# Side-chain replacements in a minibinder against a HEPN domain protein

The target was a HEPN domain protein from Bacillota: MSFELALWRIEKADTTFEEGEISFENHFYEGAINRFYYASFHAVRSLLATKGLDSPKHKGVISLFNREFVKPGLMSIQSSKTIRRLFDMRAVADYRDFATFTEEQVREARDDVRALIDEAISFLQKEMQKGKMEGTE

The starting design was a 76-residue minibinder: MSSQEYYQIGYAMIEEKLSEEGLSIEEVEDNDELIDIANDMYDLIIEFADNPDKEKEYIKKLDKLVKKAKKIKKKQ

Structure prediction before any mutation:
């Protein structure tokens, strides 16, 4: 199992999340939603890397996440709700003129994405601990 | 029964109903014209897991999605 790509992607998720926080603090709510979605997307792709999975499509990444992580209980149902909601919000933000989000909508999205990223980090830490034990005989 | 257990029950119902039409969830996920239906089915499982008392409503909505998938597949 390769953890190098998964770790790179989870670091990218944290960096992208920080960009979203900066945008949110400066009242750029559309931009913040965009960054928070991509933060959640990078976190999910980090998880997919642990199973050698990927998709060239956002919807495919979400579908794989649901089948491979949410269904078996490796990631929470709430995390599934989070990335789906952010995917929908990002589509509105990217493709609609004058799209607006309230501060509370963006704050809720931020908190939910933070929780998803933290859950993904916890999963990766558990998997790396198992890999060390198996790798040492 | 936990939400995770209801999720797995809901997922099993999807597999069963798709199988009755000669489909699998993986086939629906891998098809560009059906992927939206696959993700709608996941949304529906989540709704069911949160509201297991509404199984009748879940089954009704699931039947509609399966019929939609069948119609689209038939046009391919």
């Amino acid at each position: 199992m390769s953890f190098e790509l998964a770790l790179w992607r989870i670091e990218k998720a944290d960096t992208t999340f920080e960009e979203g926080e900066i945008s949110f603090e400066n009242h750029f709510y559309e931009g913040a939603i965009n960054r928070f979605y991509y933060a959640s997307f990078h976190a999910v792709r980090s998880l997919l890397a642990t199973k050698g999975l990927d998709s060239p499509k956002h919807k495919g990444v979400i579908s794989l996440f649901n089948r491979e992580f949410v269904k078996p209980g490796l990631m929470s149902i709430q995390s599934s709700k989070t990335i789906r909601r952010l995917f929908d919000m990002r589509a509105v933000a990217d493709y609609r003129d004058f799209a607006t989000f309230t501060e509370e909508q963006v704050r809720e999205a931020r908190d939910d994405v933070r929780a998803l990223i933290d859950e993904a980090i916890s999963f990766l830490q558990k998997e790396m601990q198992k890999g060390k034990m198996e790798g040492t005989e | 029964m936990s939400s995770q257990e209801y999720y797995q029950i809901g997922y099993a119902m999807i597999e069963e109903k798709l199988s009755e039409e000669g489909l699998s969830i993986e086939e629906v996920e891998d098809n560009d014209e059906l992927i939206d239906i696959a993700n709608d089915m996941y949304d529906l499982i989540i709704e069911f897991a949160d509201n297991p008392d509404k199984e009748k409503e879940y089954i009704k909505k699931l039947d509609k999605l399966v019929k939609k998938a069948k119609k689209i597949k038939k046009k391919q």

The site comprised target residues K59, G60, I62, S63, L64, N66, R67, V70, I77, S80, K81 and R84 in helices, and K57, K71, P72 and G73 in loops. All structures and binding outcomes described here were computed, and none was measured. Each mutant was built from, and compared with, the best design up to that point, termed the current lead. Replacements always refer to the binder.

## S3P/Y42F/I46V

Binder S3, in helix 1, only grazed target I77. In helix 3, Y42 lay against target S63, N66 and R67, and I46 against I77 and K81. Together, the replacements were predicted to strengthen the interaction, and the mutant became the current lead.

P3 remained peripheral, F42 kept N66 and R67, and V46 kept both its partners. Binder Y11 gained packing on target R67, and binder E26 a salt bridge to it. Slightly smaller side chains may have let the helices settle around this arginine, although no replacement could be credited individually.

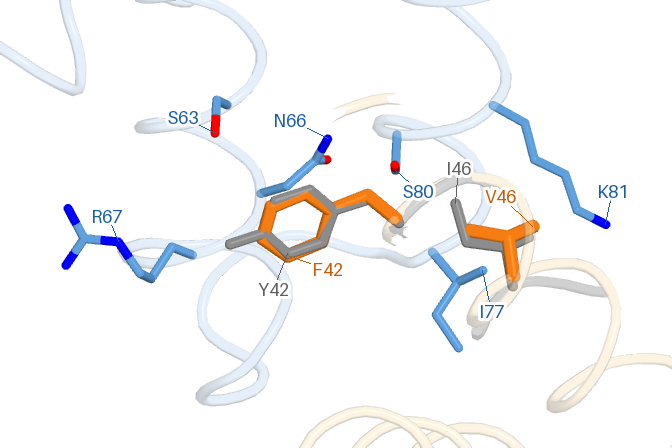
Y42F and I46V with target S63, N66, R67, I77, S80 and K81, showing old side chains in gray, new ones in orange and target residues in blue. Here and below, any dashes link polar atoms that lie close in one sampled model; some don't hold up in repeat predictions, and the text doesn't count them.

## V28L/D30E

Binder V28 and D30, both in helix 2, had no stable contact with the target. The predicted binding outlook for this mutant was positive, and it became the current lead, carrying the earlier replacements forward.

Neither new side chain engaged the target, but binder F42 now reached target S63. Leucine and glutamate favor helices more than valine and aspartate do, so a steadier helix 2 was a plausible indirect cause.

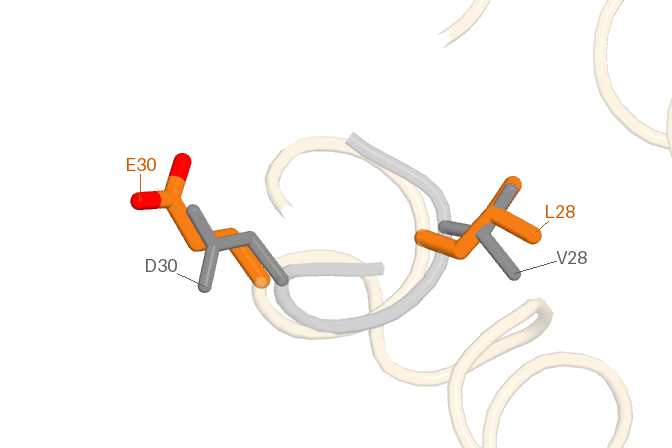
V28L and D30E, with no target residue near enough to be drawn.

## E26K/E29T/E33D

In helix 2, binder E26 and E29 both formed salt bridges with target R67, and E29 also hydrogen-bonded to S63. Loop residue E33 had no lasting contact. Against the current lead, the mutant lost on predicted affinity.

K26 scarcely reached R67, T29 offered it a neutral hydrogen bond, and D33 stayed unengaged. Binder E30 picked up a salt bridge to the arginine, but apparently could not make up for the lost acids.

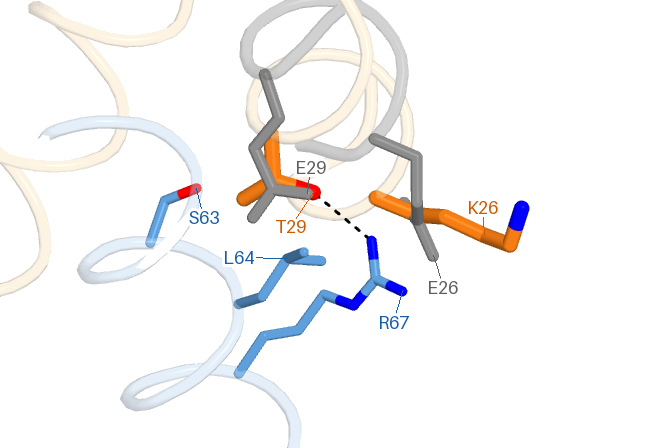
E29T and E26K with target S63, L64 and R67.

## Y11Q/I25K

Binder Y11, in helix 1, rested on target R67 and K71, while I25, in helix 2, also lay against R67. Predicted binding trailed far behind that of the current lead.

The mutant could not be placed reliably on the target. Arginine and lysine have hydrocarbon stems that suit nonpolar neighbors, so removing that cover, or bringing a positive charge beside R67, may have been responsible.

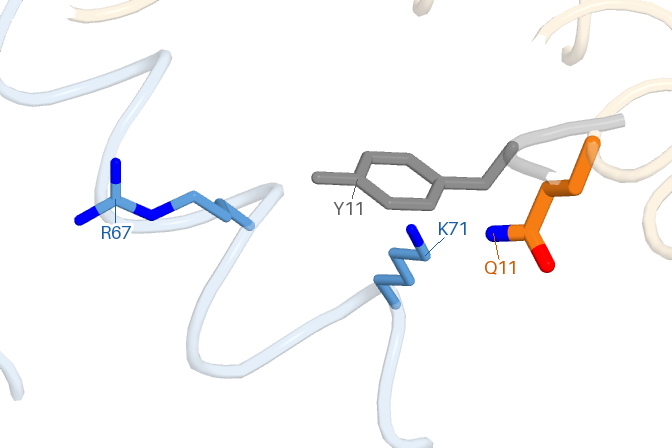
Y11Q with target R67 and K71.

## Y7F/D32N/F42Y

Binder Y7, in helix 1, packed against target V70, K71 and I77. Loop residue D32 paired with target K57, and F42 covered S63, N66 and R67. The replacements made the predicted interaction much weaker.

No dependable binding geometry emerged. Since the starting design had accommodated Y42, suspicion fell more on the loss of the Y7 hydroxyl or the D32 charge.

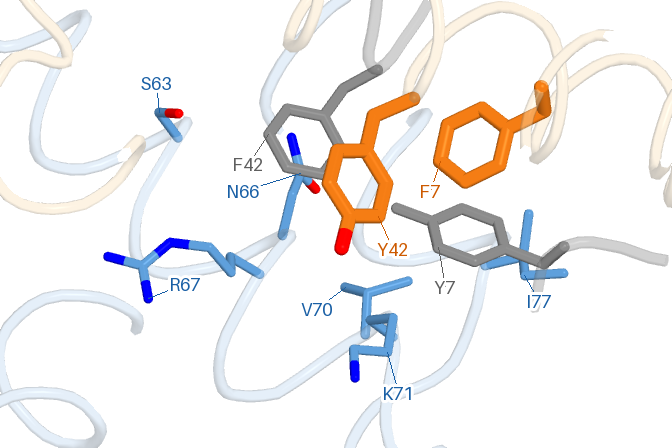
F42Y and Y7F with target S63, N66, R67, V70, K71 and I77, the mutant overlaid on the earlier design's pose.

## Q8S/N39V/D43Y

Binder Q8 (helix 1) and N39 (helix 3) hydrogen-bonded to the backbone of target K71 and K59, respectively, and D43 (helix 3) formed a salt bridge with R84. The computed binding outlook was strongly negative.

S8 hardly reached K71, while V39 and Y43 merely rested against K59 and R84. Serine was probably too short, valine has no side-chain hydrogen-bond donor, and tyrosine lacks the charge to pair with arginine.

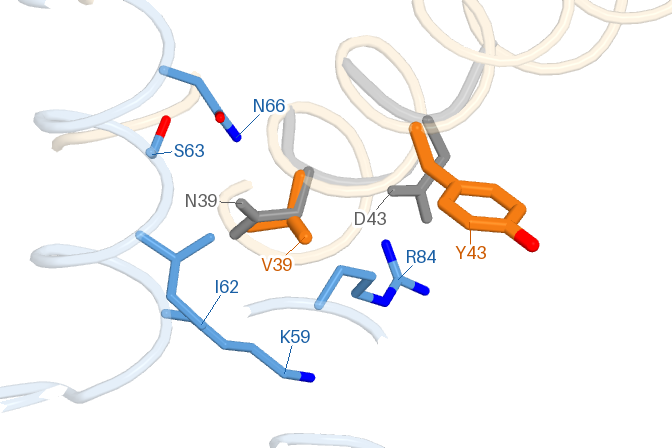
N39V and D43Y with target K59, I62, S63, N66 and R84.

## E21K/E29T

Binder E21, in helix 1, had no persistent contact, whereas E29 engaged target S63 and R67. The mutant lost heavily to the current lead on predicted affinity.

K21 stayed off the target and T29 only brushed R67, which also lost its contacts with binder Y11 and its salt bridge with E26. Weakened pairing with R67 was the likely cause, perhaps compounded by a less negative binder facing a basic site.

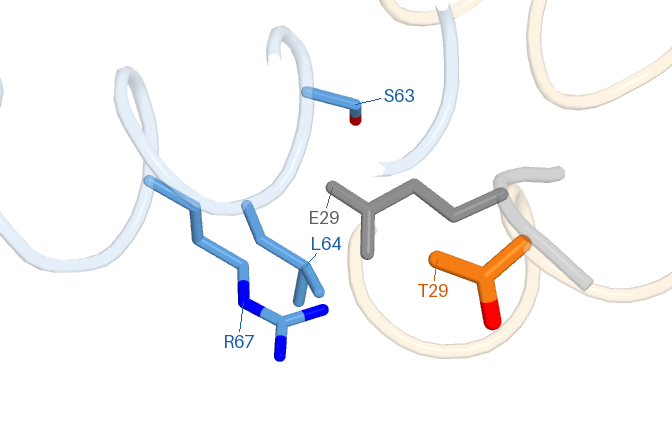
E29T with target S63, L64 and R67.

## E29T/K56E

Here the replacement of binder E29, the partner of target S63 and R67, accompanied that of K56, a helix 4 residue without a stable target contact. Modeled binding fell well short of the current lead's.

T29 hydrogen-bonded to R67 and binder E30 formed a salt bridge with it, but the E26 bridge and Y11 packing were lost. E56 remained unengaged, suggesting that a remote negative charge could not substitute for one beside the arginine.

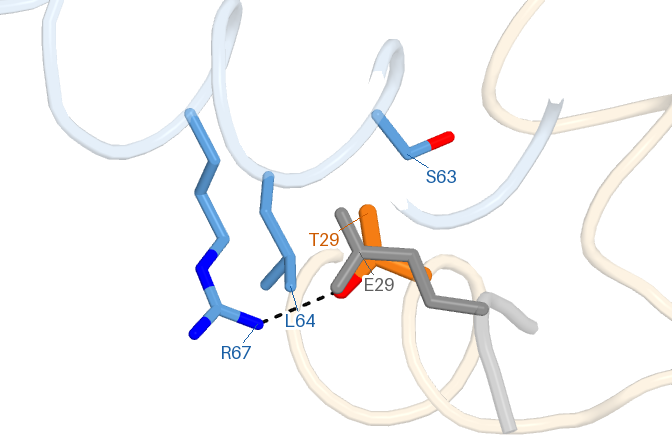
E29T with target S63, L64 and R67.

## D50E/D53E

Binder D50, in helix 3, formed a salt bridge with target K81, and loop residue D53 had no regular partner. The predicted interaction became neither appreciably stronger nor weaker, and the current lead was retained.

E50 kept the bridge and added packing against K81, E53 stayed free, and binder D40 paired with target R84. The flexible lysine apparently accepted either length of acid.

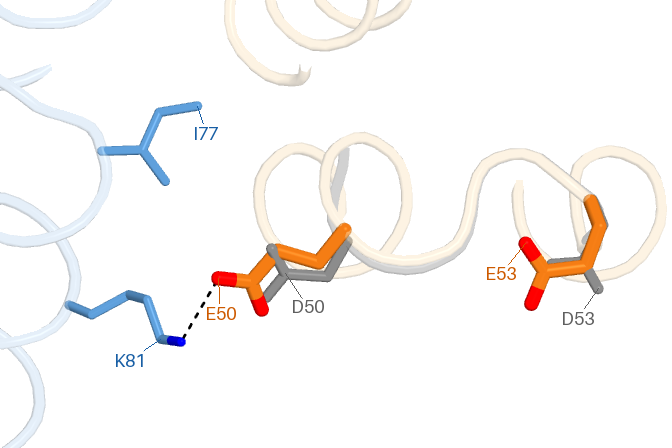
D50E and D53E with target I77 and K81.

## Y7M/D32Y/F42M

Binder Y7 lay over target V70, K71 and I77, D32 paired with K57, and F42 lay over S63, N66 and R67. The predicted outlook for binding was markedly negative.

The position of this mutant on the target was uncertain. Flexible methionines may have been poor substitutes for flat rings, but the simultaneous loss of the D32 charge prevented assigning a cause.

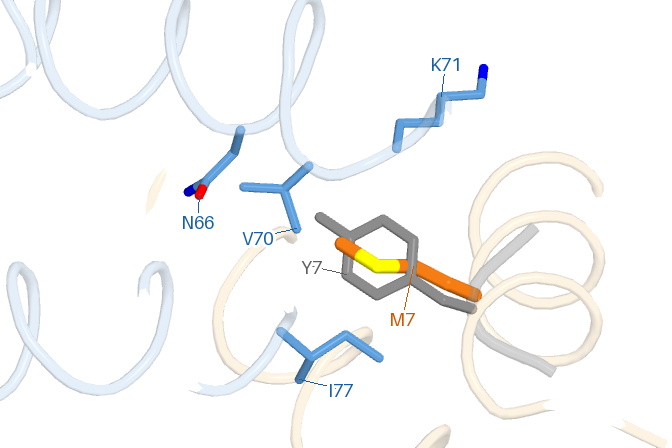
Y7M with target N66, V70, K71 and I77.

## Y11W/E29D/F42R

Binder Y11, E29 and F42 all touched target R67, with Y11 also reaching K71, E29 reaching S63, and F42 reaching S63 and N66. On predicted affinity, the mutant lost by a wide margin.

No trustworthy complex was obtained. A bulkier ring, a shorter acid and a new positive charge all converged on the same arginine, and any of them could have disrupted the fit.

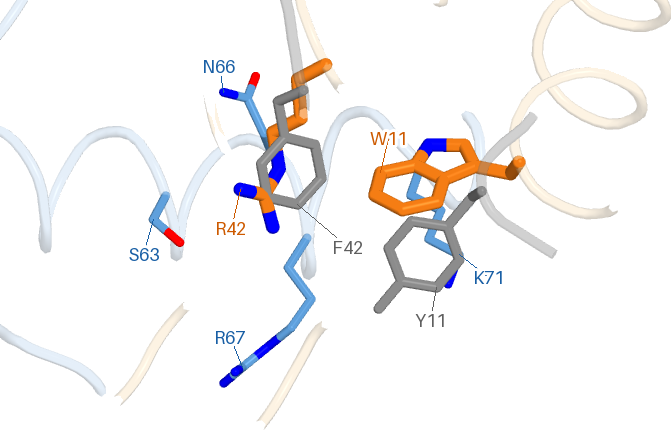
F42R and Y11W with target S63, N66, R67 and K71.

## E29T/I35V

Binder E29 engaged target S63 and R67, and I35, in helix 3, rested on target K59. Predicted binding trailed that of the current lead.

T29 hydrogen-bonded to both former partners, while V35 only skimmed K59, G60 and S63. Binder Q4 lost its hydrogen bonds to the backbone of target V70 and K71. Every mutant containing E29T had fared worse, which suggested a need for glutamate here, though the replacement was never tested alone.

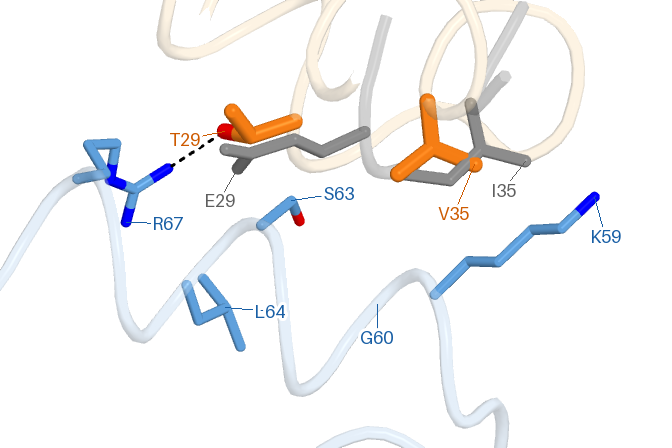
E29T and I35V with target K59, G60, S63, L64 and R67.

## F42Y/D50E

Binder F42 covered target S63, N66 and R67, and D50 paired with K81. The replacements left the predicted strength of the interaction essentially unchanged, and the current lead stood.

Y42 kept the same partners and E50 kept the salt bridge. Binder Y11 left target R67 and E29 lost its hydrogen bond to S63, so neither contact seemed indispensable. The tolerance of Y42 further implicated Y7F or D32N in the earlier Y7F/D32N/F42Y result.

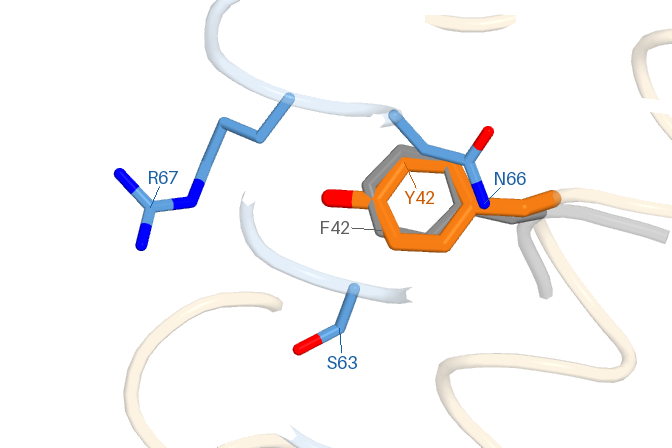
F42Y with target S63, N66 and R67.

## I35T/F42N

In helix 3, binder I35 lay against target K59, and F42 against S63, N66 and R67. The modeled binding outlook was negative.

T35 still touched K59. N42 kept N66 and hydrogen-bonded to target S80, but no longer packed on S63 or R67. The new polar contact probably did not repay the loss of the broad ring, and a less hydrophobic residue 35 may have added to the cost.

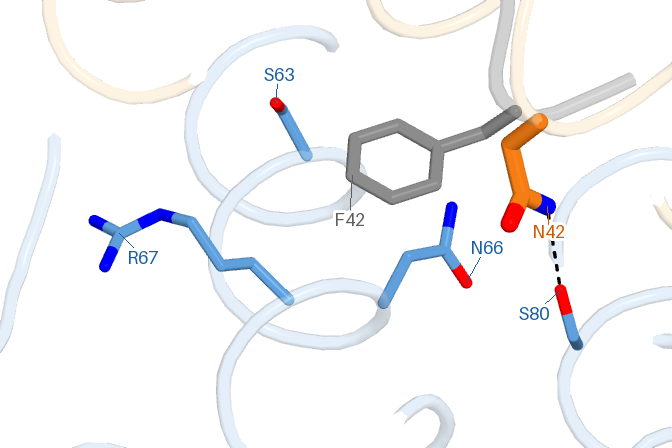
F42N with target S63, N66, R67 and S80.

## D32S/A49Q

Binder D32 formed a salt bridge with target K57, while A49, in helix 3, only just reached target I77. The current lead beat this mutant on predicted affinity.

S32 made little contact with K57. Q49 packed against I77, but binder V46 ceased to do so. The mutant had thus given up an ion pair and traded a nonpolar partner of I77 for a polar one, either of which could explain the decline.

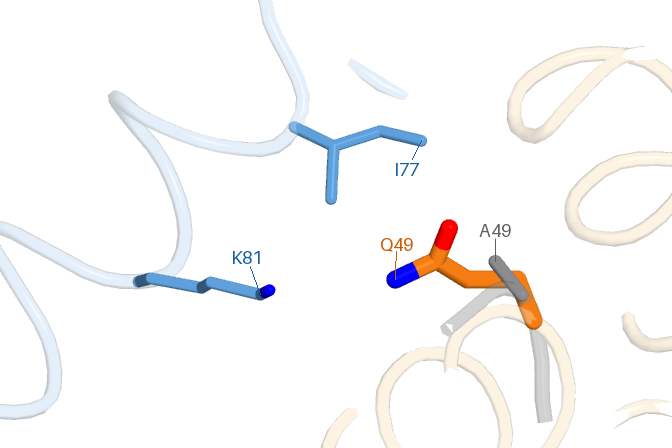
A49Q with target I77 and K81.

## Y7N/D32E/D40N

Binder Y7 covered target V70, K71 and I77, D32 paired with K57, and D40, in helix 3, lay at the fringe of R84. Computed binding lagged far behind that of the current lead.

E32 preserved the salt bridge and N40 hydrogen-bonded to R84. N7 touched I77 and bonded to the V70 backbone, but no longer packed on V70 or K71, and binder Y11 and F42 both left R67. Loss of the Y7 ring was the likeliest cause, although it was not isolated.

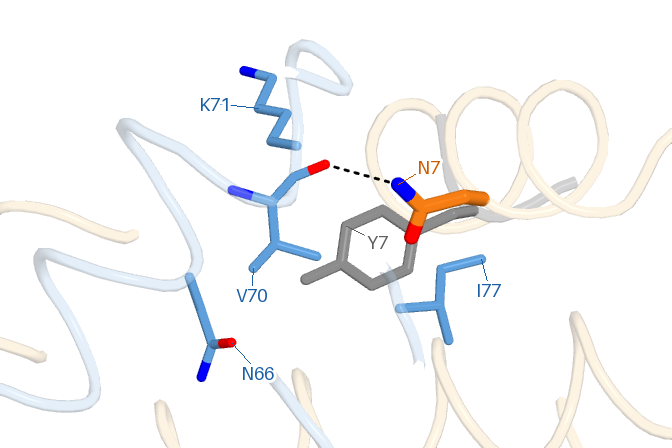
Y7N with target N66, V70, K71 and I77.

## The resulting design

The best design overall carried S3P/V28L/D30E/Y42F/I46V. It had a confidently modeled interface and was predicted to bind far better than the starting design.

Its sequence was: MSPQEYYQIGYAMIEEKLSEEGLSIEELEENDELIDIANDMFDLIVEFADNPDKEKEYIKKLDKLVKKAKKIKKKQ

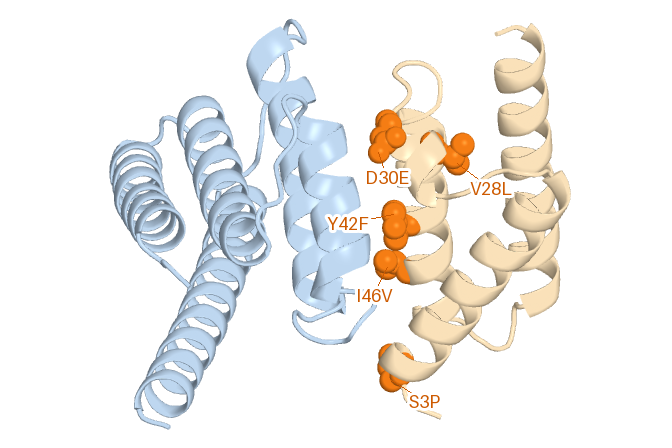
The whole final complex, with the target in pale blue, the binder in pale orange and side chains that differ from the start as orange spheres.

## What the target wants from a binder

The predictions favored acids placed directly against the target's basic residues: E26 and E29 at R67, D32 at K57, D36 at K59, D43 at R84, and either aspartate or glutamate at position 50 for K81. Target R67 was the hub, also packed by binder Y11, I25 and F42.

They likewise favored tyrosine at binder position 7, over target V70, K71 and I77, tyrosine at 11, and phenylalanine or tyrosine at 42. Aliphatic I35 and V46 suited the K59 stem and the I77/K81 surface, while the amides of Q4, Q8 and N39 bonded to the target backbone. Small reductions in bulk in helix 3 and helix-favoring residues in helix 2 accompanied the predicted gains.

Because replacements came in groups, these assignments remained inferences. The predictions argued against shortening or neutralizing E29, removing the acid at position 32 or 43, placing positive charge near target R67, and exchanging the aromatic rings for smaller polar or flexible side chains, even where a new hydrogen bond resulted.